Q: The target is acyl-coenzyme A thioesterase 13 from Proteaceae, with this sequence: MVDYDIDSDGIGFAKKRLEELSQGRRLINDIGSLSLEGLQIVRIQRGSILCNLVVPEHLADHSSGNWHVGAMTTLIDLVGGLTLVSSTGRWARYTVTVNLSVSFLSTVKIGEEVEIEAKVLDRRGKLSSTIVEVRRKENTEMVALGKQWISQVKVDRSQPSRSKL

The starting minibinder is: SDPGFFAEQKEKLNQAVKDARKDKEKAKKELKRLLKEVNERANESIRRTFKAWVDFAIEYIDRN

In silico complex, binder last:
Amino acid sequence: MVDYDIDSDGIGFAKKRLEELSQGRRLINDIGSLSLEGLQIVRIQRGSILCNLVVPEHLADHSSGNWHVGAMTTLIDLVGGLTLVSSTGRWARYTVTVNLSVSFLSTVKIGEEVEIEAKVLDRRGKLSSTIVEVRRKENTEMVALGKQWISQVKVDRSQPSRSKL
Amino acid sequence: SDPGFFAEQKEKLNQAVKDARKDKEKAKKELKRLLKEVNERANESIRRTFKAWVDFAIEYIDRN
């Protein structure tokens, strides 16, 4: 079911990919699917994605009972990357993350709901940046902020996709 | 710093998690090696990000 087309619908691709990841159990040994299980897409627009997540128990850091920062980081990376795809119509297999920085500002307990809002921040030649805000839905407190720089790689028939995480 | 380094380490992390199906201990060794390399070459924010990922990946491997 892969639609390979240079002019493909970036919003449609991002939606499909997020829906697949939100299923959690469809991708074998995919840490991305584990981390995004239960994700609810609120809105996808060109260069902008808003999601909600009620943090599920299987993403607990068992030492604290909090949402594991590794799962949070995975979510930020994937949502940020797909937000760029929604803007450019570029296939994720032609982009790579060159920098991801996450500020962890507060903890989130299992069962709490968060909003995840991602936007394309800037584009400069082959480099693009996205910002992902994670906020506690109850009071809009920012709990994490991710900044990501993404590079477009040359199209090469021998290069496999790097979007699977 | 090196723009390709983060992407390479991320790809290697994903491969190690995938390879854990064959050999969990080898995969965990590789994850620890990747984190050591990141700790030596990356800024503090990236080091914290990768540590979070590696810790989560190891926990995932141990449970599956």

Every gain, loss or lack of change described here, like every structure, is computed rather than measured.

What does P3F do in the binder's N-terminal loop?

A: It is predicted to be tolerated. Like Pro3, the new phenylalanine rests against target Val98, and it also reaches target Ser151. That extra reach brings no clear benefit, so the parent sequence stays as it is.

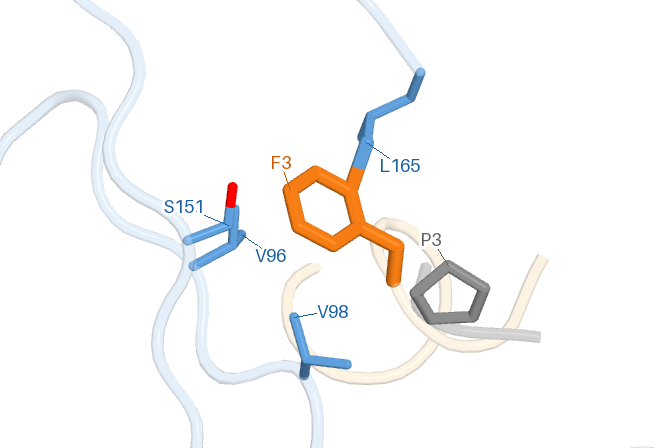
P3F near target Val96, Val98 and Ser151, with the old side chain gray, the new one orange and target residues blue. Each close-up shows one of several predicted models, with close polar atoms joined by dashes; some don't hold up in repeat predictions, and the text doesn't count them.

Q: What about K10L with R21K, both in helix 1?

A: Computed binding goes down, and the pair is dropped. Leucine cannot keep Lys10's salt bridge to target Asp77, and Lys21 loses the arginine's contact with target Asn29. Losing the charge pair is a plausible cause, though the two effects are not separated.

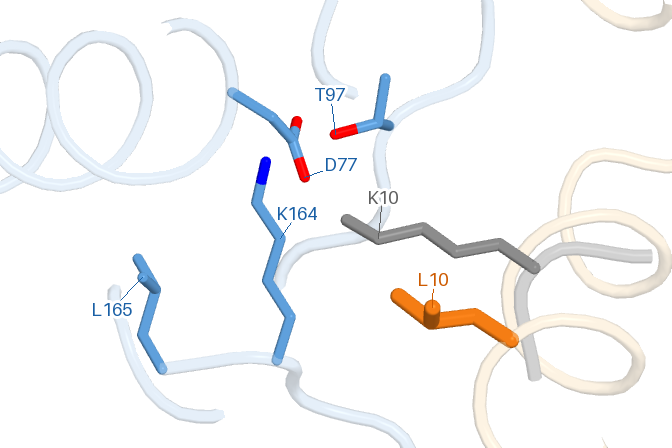
K10L beside target Asp77, Thr97 and Lys164.

Q: How does N14S fare in the same helix?

A: It scores about level with the parent sequence and is not kept. Asn14 only grazes target Ile31, and serine only grazes target Asn29 and Asp30, so little appears to be at stake in this pose.

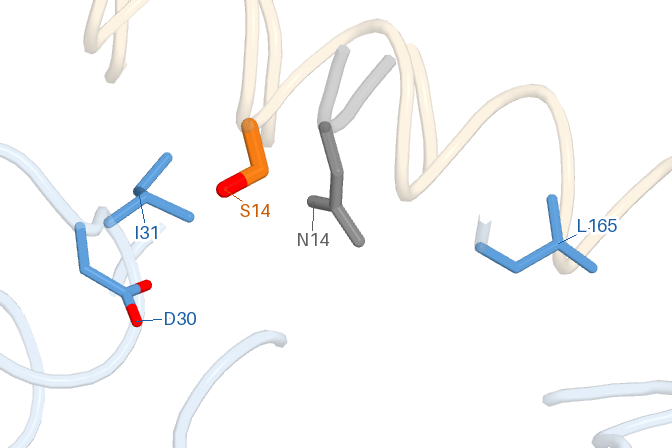
N14S with target Asp30 and Ile31.

Q: And D55E with F56E, in helix 3?

A: This mutant is predicted to bind far worse and is discarded. Asp55 lies at the interface's edge, but Phe56 nestles among target Ile31, Leu34, Leu59, His68, Gly70 and Ala71. A carboxylate probably suits that largely nonpolar pocket poorly, although the mutant cannot be placed reliably enough to read its contacts.

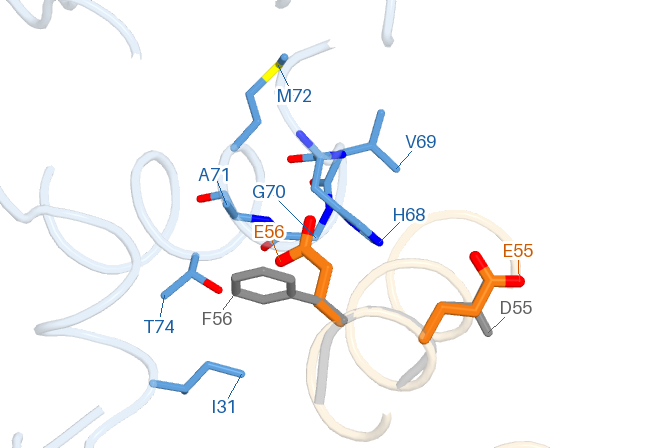
F56E and D55E, laid onto the earlier design's pose, near target Ile31, His68, Gly70 and Ala71.

Q: What happens with G4L in helix 1 and T49S in helix 3?

A: Computed binding goes up, and this becomes the parent sequence. Ser49 keeps threonine's contact with target Leu100 and adds a hydrogen bond to its backbone, while Leu4 brushes target Val96, where glycine had no steady partner. Elsewhere, binder Asn14 gains a hydrogen bond to the backbone of target Ile31, and binder Ser45 and Ile46 meet target Ser101 and Asn99. Neither mutation can take sole credit.

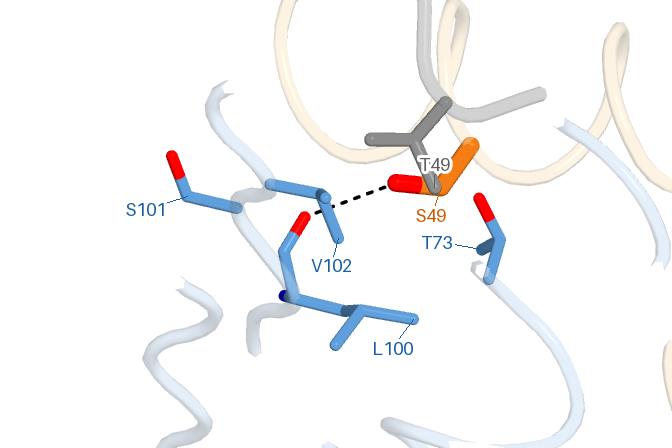
T49S beside target Thr73, Leu100 and Ser101.

Q: What does N43L do, in the loop before helix 3?

A: It is predicted to be damaging, so Asn43 stays. Its light contact with target Asn99 disappears, as do the hydrogen bonds from binder Ser45 to that residue and from binder Asn14 to target Ile31. The polar loop residue may help position its neighbours.

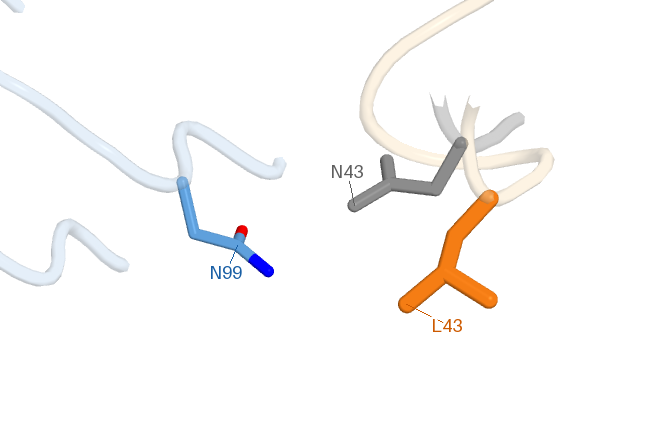
N43L near target Asn99.

Q: How about N14K in helix 1 with R63H in helix 3?

A: The pair scores below the parent sequence and is left out. Lys14 lacks asparagine's hydrogen bond to the backbone of target Ile31, and His63 touches target His62 without arginine's hydrogen bond. Either loss could matter, even though binder Glu59 gains a bond to that histidine.

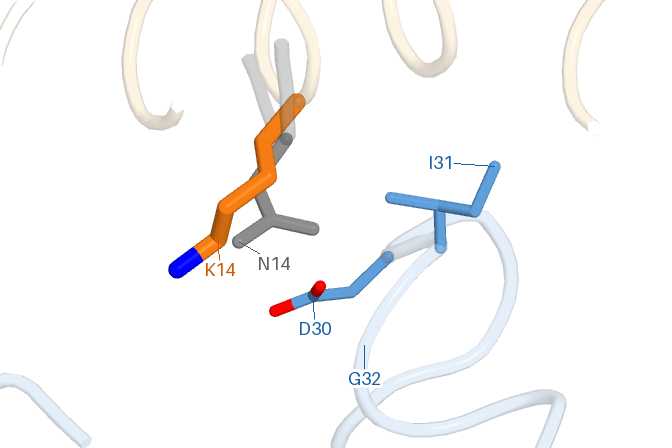
N14K with target Asp30, Ile31 and Gly32.

Q: And E11R with K18R, along helix 1?

A: This mutant is predicted to bind better, and both mutations are carried forward. Position 18 shifts its contact from target Ile28 to Asn29, while position 11 has no steady contact before or after. The added positive charge might suit a target loop bearing Asp30, but the contacts do not clearly explain the gain.

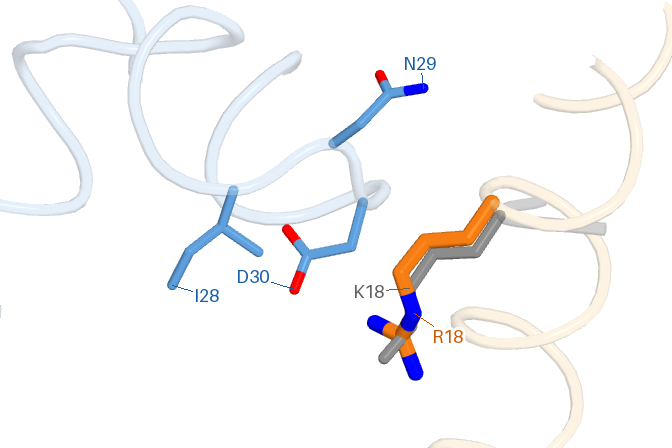
K18R beside target Ile28, Asn29 and Asp30.

Q: What comes of K32R, in helix 2?

A: Computed binding is essentially unchanged, and Lys32 remains. The charge is conserved, and neither side chain steadily engages the target.

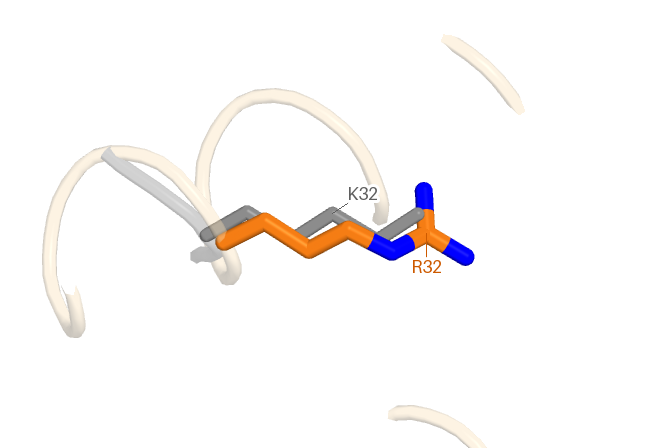
K32R, with no target residue close enough to draw.

Q: What about L13W in helix 1 with A57V in helix 3?

A: They are predicted to be severely damaging and are not adopted. Both larger side chains press on target Ile31, which Leu13 already contacts and Ala57 only skims. Binder Asn14 and Val17 lose contact with target Asp30, and binder Trp53 with target Gly70, suggesting that the added bulk crowds the interface.

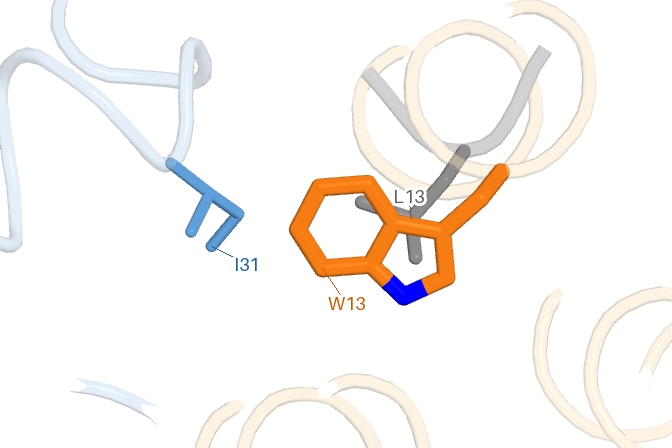
L13W against target Ile31.

Q: How does I46T do, in helix 3?

A: It is predicted to bind worse, so Ile46 is retained. Isoleucine lies loosely along the target strand from Thr97 to Leu100. Threonine adds a hydrogen bond to target Asn99, but binder Leu13 and Asn14 lose contacts at target Asp30 and Ile31. The local bond apparently fails to repay those losses.

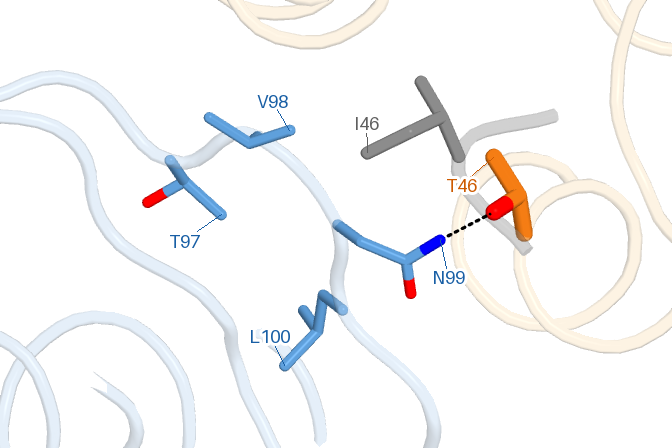
I46T along target Thr97, Val98, Asn99 and Leu100.

Q: And I46L with E59Y, in that same helix?

A: The predicted effect is neutral, and neither is kept. Leu46 sits more firmly on target Val98 and Asn99. Tyr59 removes a negative charge near target Asp61 and bonds to the backbone of target Ala60 as well as His62, but gives up glutamate's hydrogen bond to target His68. Contacts with target Val69 and Gly70 are also lost, so gains and losses may cancel.

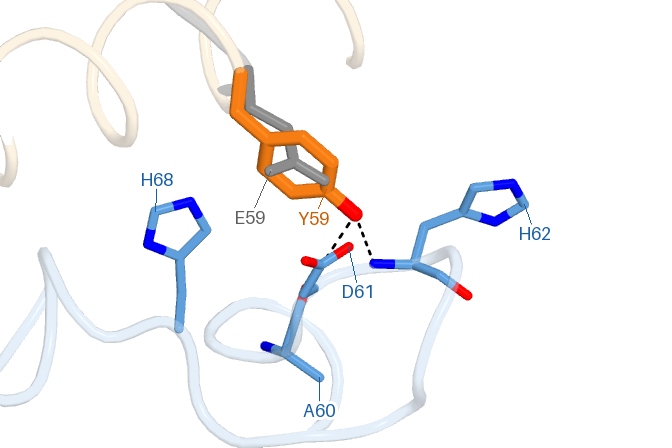
E59Y among target Ala60, Asp61, His62 and His68.

Q: What about L4V in helix 1 with E59N in helix 3?

A: This mutant scores about the same, leaving the parent sequence unchanged. Val4 loses leucine's faint contacts with target Val96 and Val153. Asn59 trades glutamate's hydrogen bonds for one to the backbone of target Ala60. Removing the charge near target Asp61 again brings no evident net benefit.

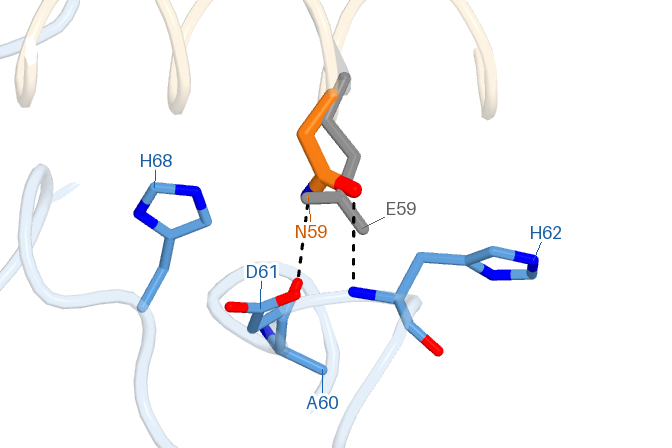
E59N near target Ala60, Asp61, His62 and His68.

Q: What if P3L, in the N-terminal loop, accompanies I46T?

A: Computed binding falls, and both are set aside. Leu3 keeps proline's contact with target Val98 but not Val96, and Thr46 only grazes target Asn99 and Leu100. Binder Asn14 loses its hold on target Asp30 and Ile31, as with I46T alone, so that mutation may suffice to explain the drop.

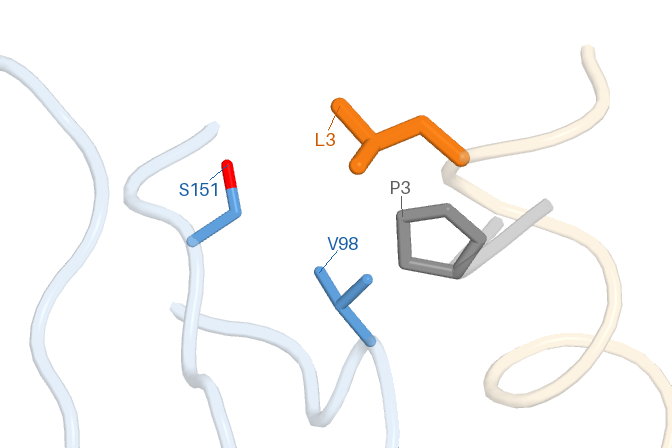
P3L near target Val98 and Ser151, with the old binder laid onto the new pose.

Q: How does N14T fare on its own, in helix 1?

A: It scores below the parent sequence, which keeps Asn14. Threonine only brushes target Asn29 and Asp30, and misses the backbone hydrogen bond to target Ile31. The earlier N14S is probably harmless because the starting design does not form that bond.

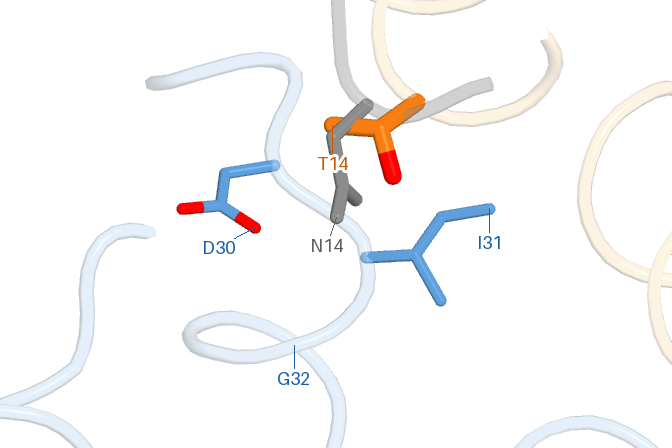
N14T beside target Asp30, Ile31 and Gly32.

Q: What happens with L13S in helix 1 and R63E in helix 3?

A: This mutant is predicted to bind far worse and is rejected. Serine hardly reaches target Ile31, giving up Leu13's nonpolar contact. Glu63 still touches target His62 but loses arginine's hydrogen bond, and puts a negative charge by a target loop carrying Glu57 and Asp61. Binder Ala52 and Trp53 also shed contacts. Either mutation, or both, could be responsible.

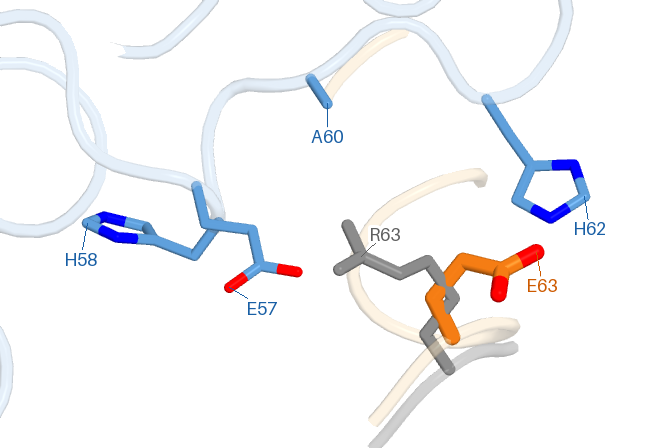
R63E near target Glu57, His58, Ala60 and His62.

Q: And S49T, restoring the original residue in helix 3?

A: The reversal is predicted to be tolerated, though Ser49 stays. Threonine leans on target Thr73 instead of bonding to the backbone of target Leu100. That bond therefore seems dispensable here, which cautions against crediting the earlier gain to serine alone.

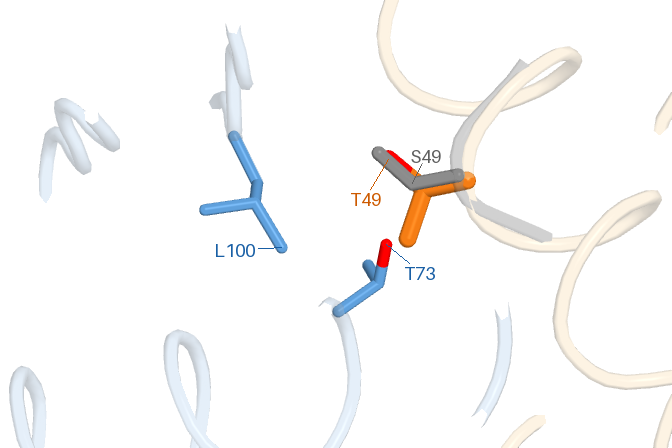
S49T with target Thr73 and Leu100.

Q: What does W53M do, in the middle of helix 3?

A: Computed binding goes up sharply, making this the parent sequence. Tryptophan contacts target Gly70, Thr73, Thr74, Asp77 and Leu100, with a hydrogen bond to Thr74. Methionine keeps target Thr73 and Asp77 and adds Ile31. Meanwhile, binder Pro3, Leu4 and Phe6 settle onto target Val153, Val96 and Leu100, respectively. A slimmer, flexible side chain may let the binder's N-terminal end seat more closely.

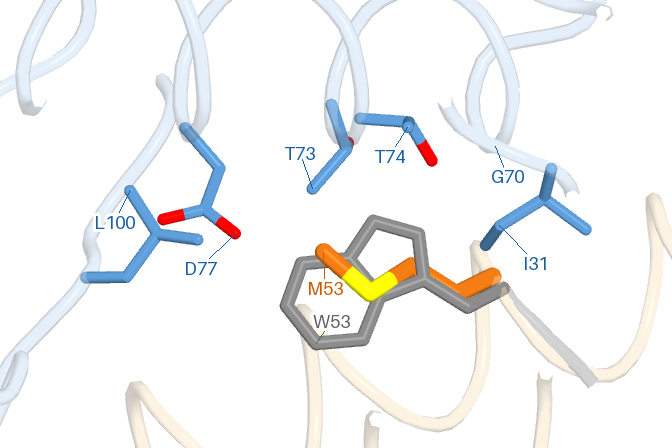
W53M among target Ile31, Gly70, Thr73, Thr74, Asp77 and Leu100.

Q: How about M53L with E59R, both in helix 3?

A: The pair scores far below the parent sequence and is dropped. Leu53 touches target Thr73 and Thr74 but loses methionine's contacts with target Ile31 and Asp77, perhaps because it is shorter and branched. Arg59 might be expected to pair with target Asp61, yet only skims it and loses glutamate's hydrogen bond to the backbone of target His62. The blame cannot be divided between them.

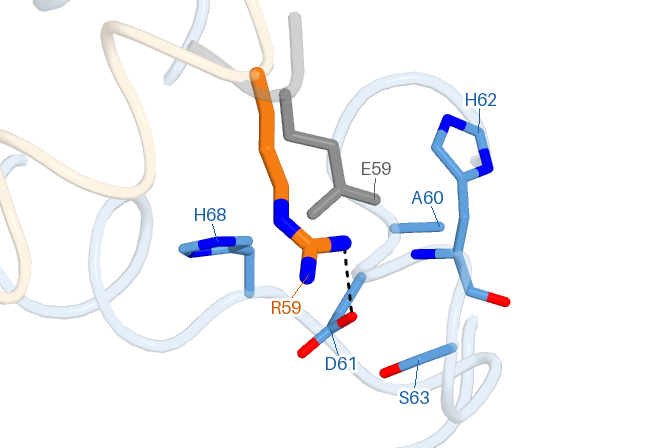
E59R near target Asp61, His62 and His68.

Q: Which design is best overall?

A: The one carrying G4L, E11R, K18R, T49S and W53M, which is predicted to bind far better than the starting design, with a confidently modelled interface. Its sequence is: SDPLFFAEQKRKLNQAVRDARKDKEKAKKELKRLLKEVNERANESIRRSFKAMVDFAIEYIDRN

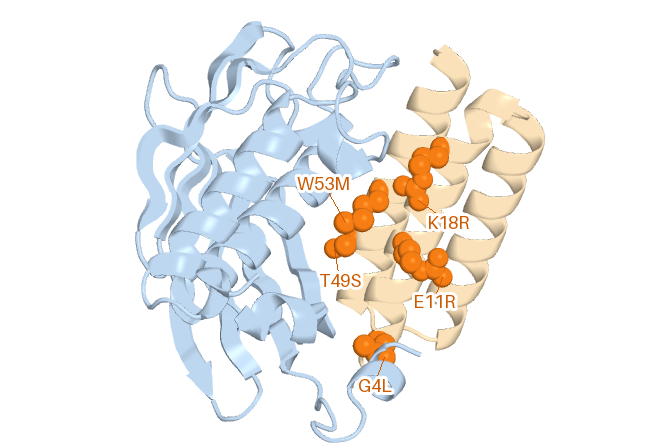
The whole final complex, with the target pale blue, the binder pale orange and the side chains that differ from the start as orange spheres.

Q: What does this target want from a binder?

A: The predictions favor a nonpolar centre on helix 3: Phe56 in the pocket around target Leu34, Leu59 and Ala71, and a slender Met53, rather than tryptophan, reaching target Ile31, Thr73 and Asp77. On helix 1, they favor Lys10 paired with target Asp77, a medium-sized nonpolar Leu13 against target Ile31, and Asn14 bonded to that residue's backbone. Along the target strand from Val96 to Ser101, they favor the binder's nonpolar N-terminal residues, a polar Asn43, isoleucine or leucine at 46, and serine or threonine at 49. Arginines at binder positions 11 and 18 help as a pair, and position 59 appears to accept glutamate, tyrosine or asparagine.

The predictions disfavor N14T, N43L and I46T individually. Judging only from paired mutations, they also argue against negative charge at 56 or 63, losing Lys10's salt bridge, enlarging or shrinking the side chains at 13 while altering 57 or 63, and combining Leu53 with Arg59.